Substitutions in a nanobody against a clostridial ribosomal protein

The target was a ribosomal protein eL8/eL30/eS12/Gadd45 domain-containing protein from Clostridia.

Target sequence: MPQPNKLTNAIGFAMKAGKLVSGDFSVEKLARSGKARLLLLDDAASANTKEKYQALSASKNVELIEISSLGNWIGKPGRMVAAVTDLNFTTMIKRANADANSAAGE

Starting nanobody, numbered sequentially along the chain: EVQLVESGGRLVRTGGSLRLSCAASGSDSSNANFGWFRQAPGKEREVVALIFPDDGSTWHADFVKGRFTISRDNAKNTVYLQMNSLKPEDTAVYYCAAYNVRIGSLYWGQGTQVTVSS

Every structure and binding outcome here was computed, and none was measured.

The first candidate carried p.Tyr99Phe in the binder's CDR3 loop, where the tyrosine lay against target Gly12, Phe13 and Lys16. There was reason to expect that this substitution made binding weaker, and it was not kept. Phenylalanine touched the same residues, although binder Leu106 lost contact with target Ala17. The hydroxyl may have helped to position the loop in this sequence.

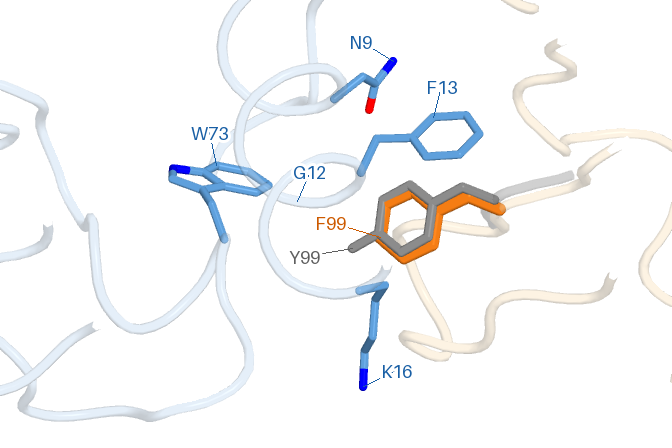
Binder p.Tyr99Phe, with the old side chain in gray, the new one in orange, and target Gly12, Phe13 and Lys16 among the residues in blue. In every panel, a dashed line is a polar contact in that particular model; the description keeps to bonds found in a majority of the models.

In CDR3, p.Ala97Phe put a large ring in place of a methyl group that rested on target Phe13. On this prediction, the substitution would make binding much weaker, so alanine stayed. The ring still met Phe13, but binder Asn33 lost target Phe13, binder Phe37 lost target Phe89, and the backbone hydrogen bond from binder Arg45 to target Lys19 disappeared. The added bulk probably forced neighboring surfaces apart.

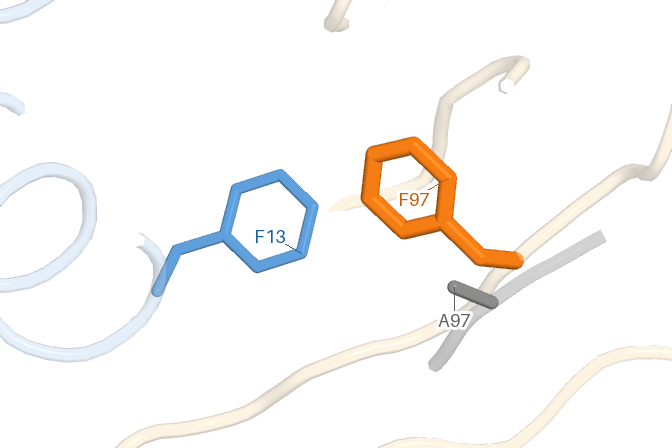
Binder p.Ala97Phe beside target Phe13.

The substitution p.Tyr99Trp enlarged the aromatic side chain that covered target Gly12, Phe13 and Lys16. Under this variant, interaction with the target was predicted to be strongly disfavored, and tyrosine was retained. The candidate could not be placed reliably on the target, so poor accommodation of the larger indole remained only a plausible explanation.

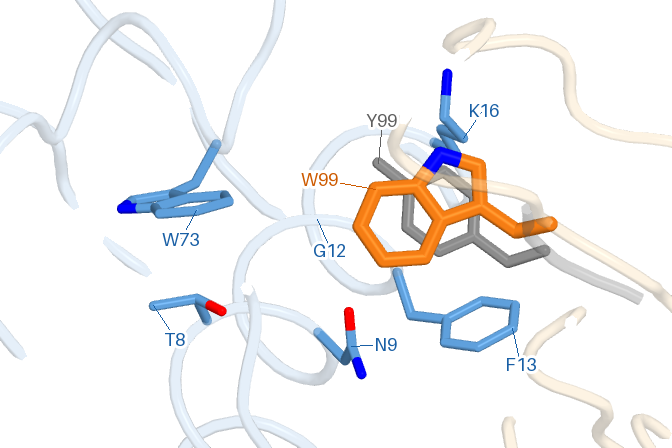
Binder p.Tyr99Trp with target Asn9, Gly12, Phe13 and Lys16.

With p.Ala97Gly, the binder gave up the methyl group facing target Phe13. According to the structural model, this greatly decreased binding, and the candidate was set aside. Glycine only grazed Phe13, and binder Val47 lost contact with target Met92. Alanine seemed to fill a small space closely, and glycine may also have loosened the backbone.

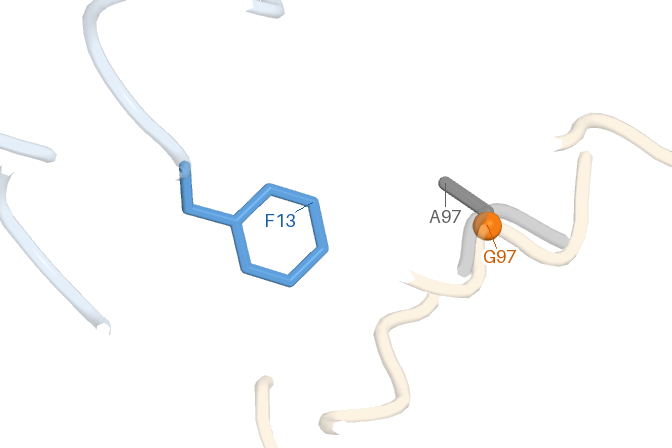
Binder p.Ala97Gly beside target Phe13.

Further along CDR3, p.Gly104Phe replaced a glycine whose backbone formed a hydrogen bond with target Lys16. The binder with this substitution was expected to bind more avidly than the parent sequence, and it became the new parent. The ring lay against target Met15, Lys16, Ile74 and Gly75, and binder Tyr99 gained contact with target Asn9. Covering this additional surface apparently outweighed the loss of the glycine's hydrogen bond, of binder Asn33's bonding and packing with target Asn9, and of binder Val47's contact with target Met92.

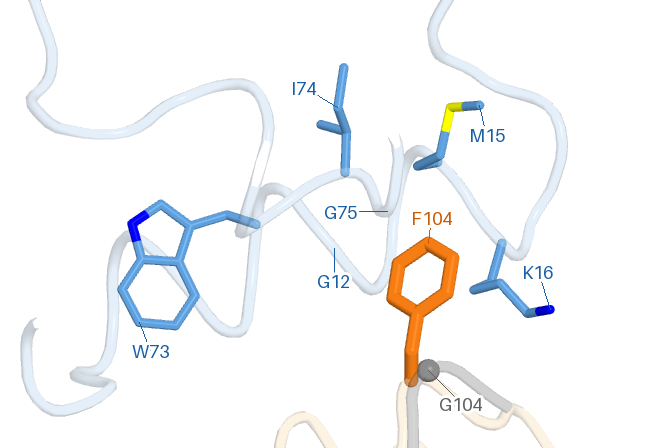
Binder p.Gly104Phe with target Met15, Lys16, Ile74 and Gly75.

In CDR2, p.Asp55Glu lengthened an acidic side chain that formed a salt bridge with target Lys6. There was reason to expect binding to be neither stronger nor weaker, and the parent sequence stood. Glutamate made no lasting contact with the target, while binder Asn33 recovered its hydrogen bond and packing with target Asn9. Either these changes offset each other or the salt bridge contributed little.

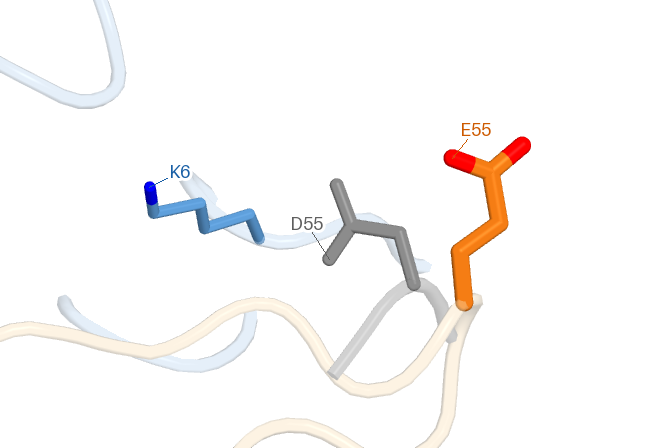
Binder p.Asp55Glu with target Lys6.

The next candidate, p.Ser105Glu, introduced a negative charge at a CDR3 serine that only brushed target Lys16. On this prediction, binding would be no different, and serine was kept. Glutamate made equally marginal contact with the lysine. A nearby opposite charge seemed to offer little when no salt bridge formed.

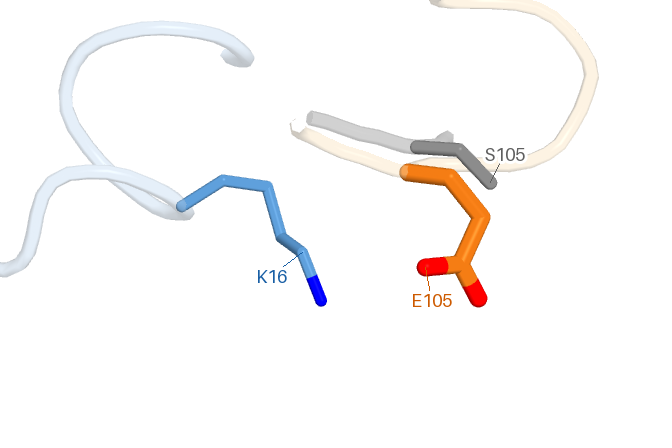
Binder p.Ser105Glu with target Lys16.

The substitution p.Val101His placed a polar ring where a CDR3 valine touched target Pro4, Asn9 and Trp73. Under this variant, the predicted interaction was essentially unaffected, and the parent sequence remained. Histidine kept only Pro4, while binder Phe63 gained contact with target Asn88. The valine's other contacts were perhaps dispensable, or their loss was compensated.

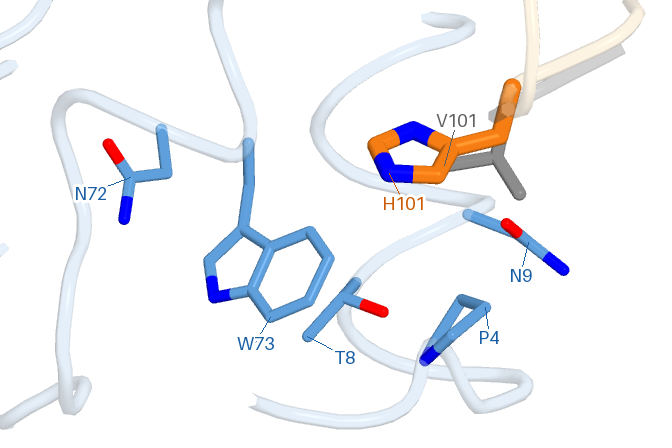
Binder p.Val101His with target Pro4, Asn9 and Trp73.

With p.Ala97Glu, a longer, charged side chain replaced the alanine against target Phe13. According to the structural model, binding decreased sharply, and the substitution was dropped. Glutamate scarcely met Phe13. Binder Arg45 lost its backbone hydrogen bond to target Lys19, and binder Tyr99 and Val101 lost target Asn9, although binder Asn33 regained it. A carboxylate was probably both too large and too costly to strip of water in this nonpolar space.

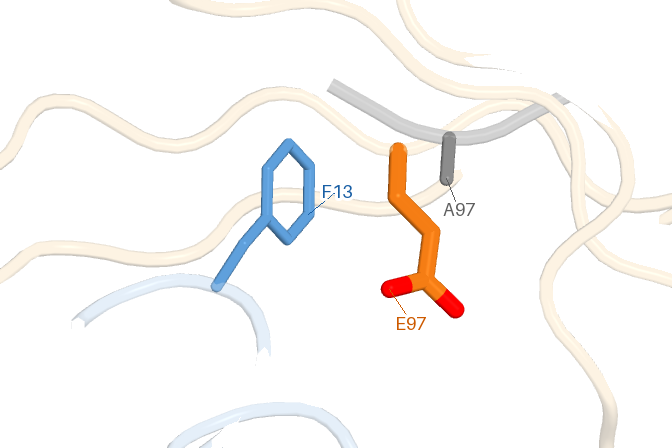
Binder p.Ala97Glu beside target Phe13.

The substitution p.Tyr99Arg exchanged the ring lying on target Asn9, Gly12, Phe13 and Lys16 for a flexible cation. This binder was expected to bind far less avidly than the parent sequence and was not carried forward. Arginine nevertheless formed hydrogen bonds to Asn9, including its backbone, and still touched the other residues. Gains elsewhere included a salt bridge from binder Asp62 to target Arg95, but binder Val101 lost target Pro4, Asn9 and Trp73. The new polar bonds apparently could not replace a well-fitted ring and the loop packing around it.

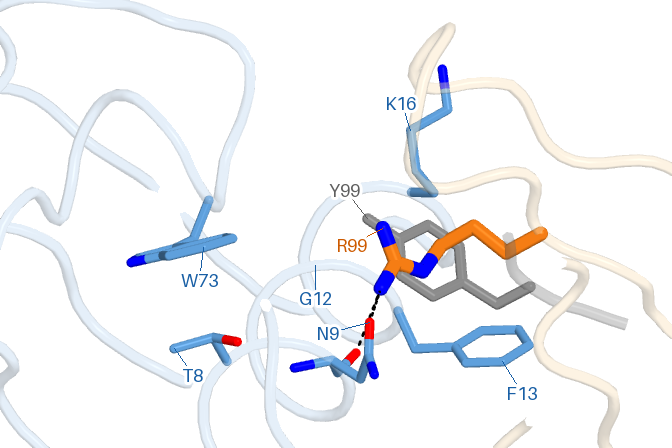
Binder p.Tyr99Arg with target Asn9, Gly12, Phe13, Lys16 and Trp73.

In CDR2, p.Phe52Trp enlarged a ring that leaned on target Lys6. There was reason to expect that this made binding stronger, and the candidate, which also carried Phe104, became the parent sequence. Tryptophan kept the Lys6 contact, formed a hydrogen bond to that residue's backbone and reached target Met92, which binder Val47 also touched again. The indole probably helped by combining a broader nonpolar face with an NH donor that phenylalanine lacked.

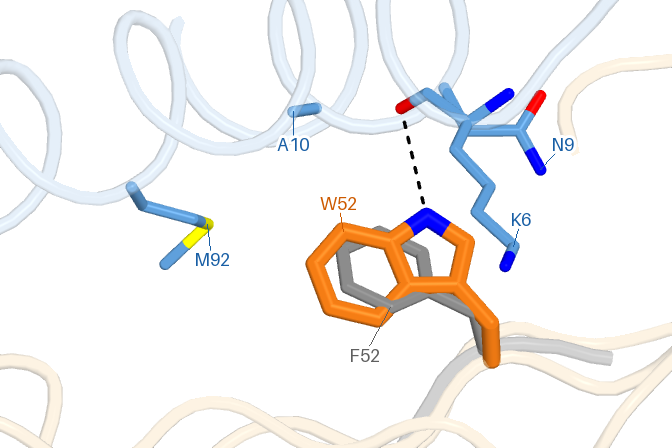
Binder p.Phe52Trp with target Lys6, Asn9, Ala10 and Met92.

In this new background, p.Tyr99Phe again removed the hydroxyl from the tyrosine, which now touched target Asn9, Gly12, Phe13 and Lys16. On this prediction, binding would be about the same, and tyrosine stayed. Phenylalanine lost Asn9 but held the rest, and binder Phe104 gained target Gly12. The same substitution had been unfavorable in the starting sequence, so the rings acquired since then may have made the hydroxyl less important.

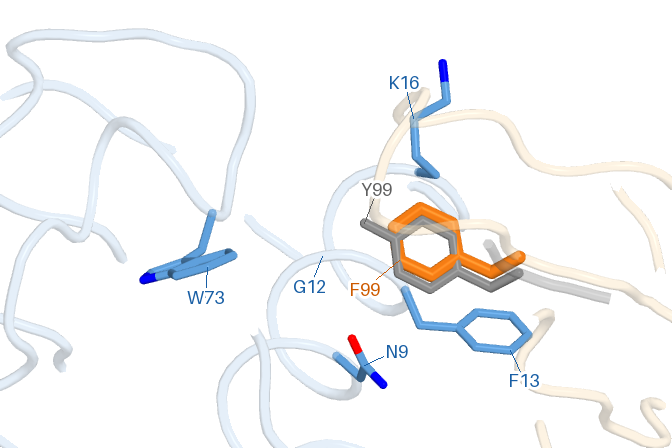
Binder p.Tyr99Phe with target Asn9, Gly12, Phe13, Lys16 and Trp73.

The candidate with p.Pro53Ala replaced a CDR2 proline that had no persistent contact with the target. Under this variant, the modelled interaction was unaffected, and the substitution was not adopted. Alanine did not engage the target either, and the result suggested that the loop did not depend on proline's rigidity.

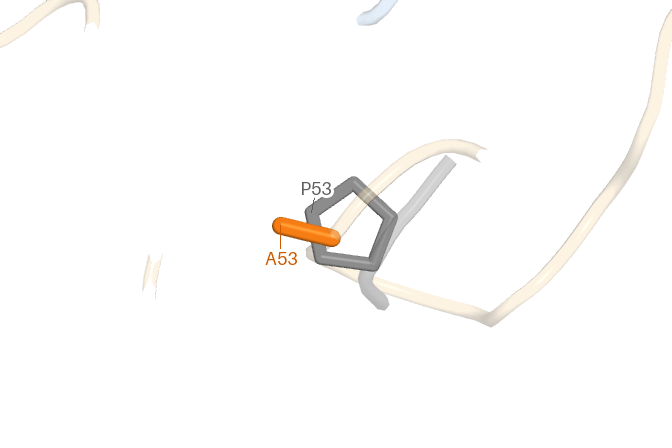
Binder p.Pro53Ala, with no target residue near enough to be shown.

The substitution p.Arg102Ala removed a long, charged CDR3 side chain that lacked a stable partner on the target. According to the structural model, it left binding unaffected, and the parent sequence was retained. Alanine likewise found no partner, so the charge probably played little part in recognition.

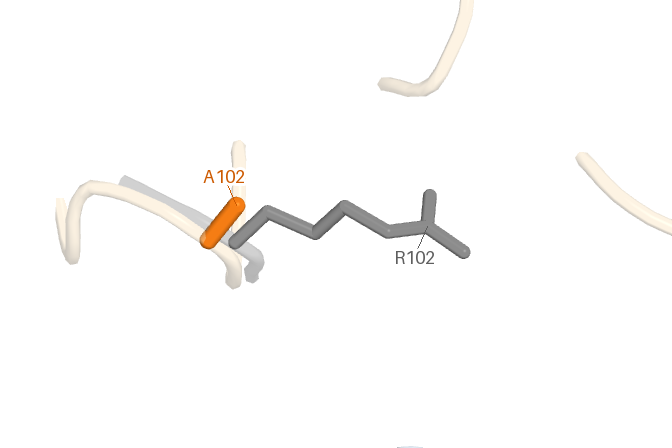
Binder p.Arg102Ala, with no target residue close enough to appear.

With p.Phe104His, a smaller, more polar ring replaced the one resting on target Lys16, Ile74 and Gly75. This binder was expected to bind about as avidly as the parent sequence, which stayed in place. Histidine lay against target Trp73 and Gly75, formed a hydrogen bond to the backbone of target Asn72, and bonded through its own backbone to target Lys16. Binder Tyr99 lost target Asn9. Polar bonds seemed to compensate for the altered packing.

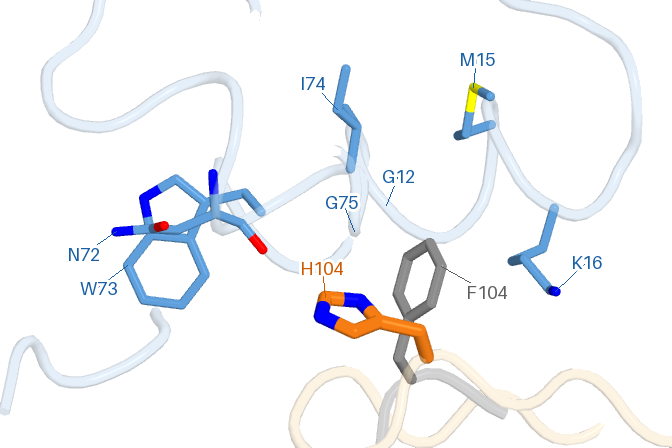
Binder p.Phe104His with target Lys16, Asn72, Trp73 and Gly75.

At the same position, p.Phe104Tyr added a hydroxyl to the ring touching target Lys16, Ile74 and Gly75. There was reason to expect neither stronger nor weaker binding, and phenylalanine was kept. Tyrosine preserved those contacts and added a hydrogen bond to the backbone of Ile74. That bond may only have repaid the cost of taking the hydroxyl out of water.

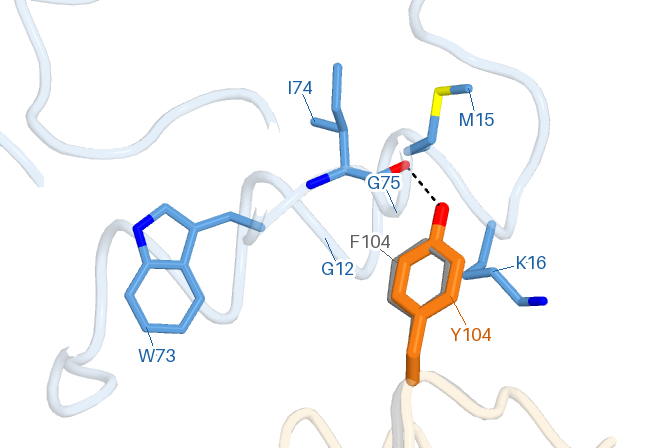
Binder p.Phe104Tyr with target Lys16, Ile74 and Gly75.

The substitution p.Tyr99Ser left a short polar side chain where the ring had spanned target Asn9, Gly12, Phe13 and Lys16. On this prediction, binding would be much weaker, and the candidate was discarded. Serine touched Phe13 and formed a hydrogen bond with Lys16, as did the backbones of binder Asn100 and Ser105, but binder Leu106 lost target Ala17. As with arginine, extra hydrogen bonds appeared to be a poor exchange for aromatic packing.

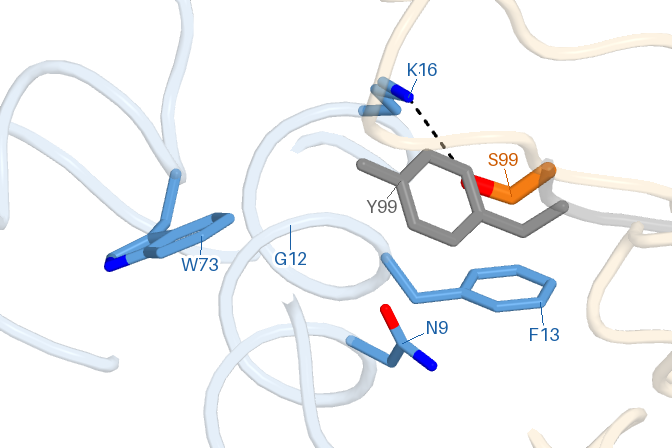
Binder p.Tyr99Ser with target Asn9, Gly12, Phe13 and Lys16.

The best design overall combined p.Gly104Phe and p.Phe52Trp. It was predicted to bind far better than the starting nanobody, with a confidently modelled interface.

Final sequence: EVQLVESGGRLVRTGGSLRLSCAASGSDSSNANFGWFRQAPGKEREVVALIWPDDGSTWHADFVKGRFTISRDNAKNTVYLQMNSLKPEDTAVYYCAAYNVRIFSLYWGQGTQVTVSS

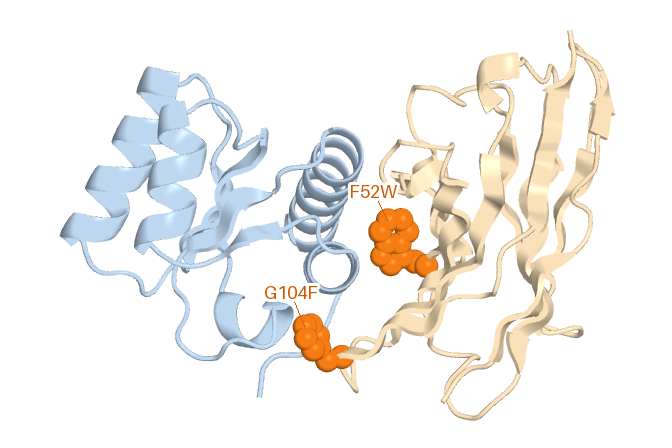
The final complex, with the target in pale blue, the binder in pale orange, and the side chains of binder Trp52 and Phe104 as orange spheres.

The predictions favored a closely fitted, largely nonpolar surface around target Phe13, supplied chiefly by binder Phe37, Leu50, Ala97, Tyr99 and Leu106. Position 97 called for alanine, since removing, enlarging or charging its side chain was heavily penalized. Position 99 called for a six-membered aromatic ring, with tyrosine the safer choice and phenylalanine equivalent only in the improved background. Binder Val47 and Trp59 covered target Asn88 and Met92, and binder Glu44 and Arg45 held target Lys19, although these positions were never varied.

The predicted gains came from aromatic side chains flanking that core: tryptophan at binder position 52, reaching target Lys6 and Met92, and a ring at position 104 beside target Lys16 and Gly75, where phenylalanine, tyrosine and histidine served about equally. The substitutions tried at binder positions 53, 55, 101, 102 and 105 made little difference. The models thus favored extending the packing outward while avoiding glycine, bulk or charge at position 97 and tryptophan, arginine or serine at position 99, even where the exchange brought new hydrogen bonds.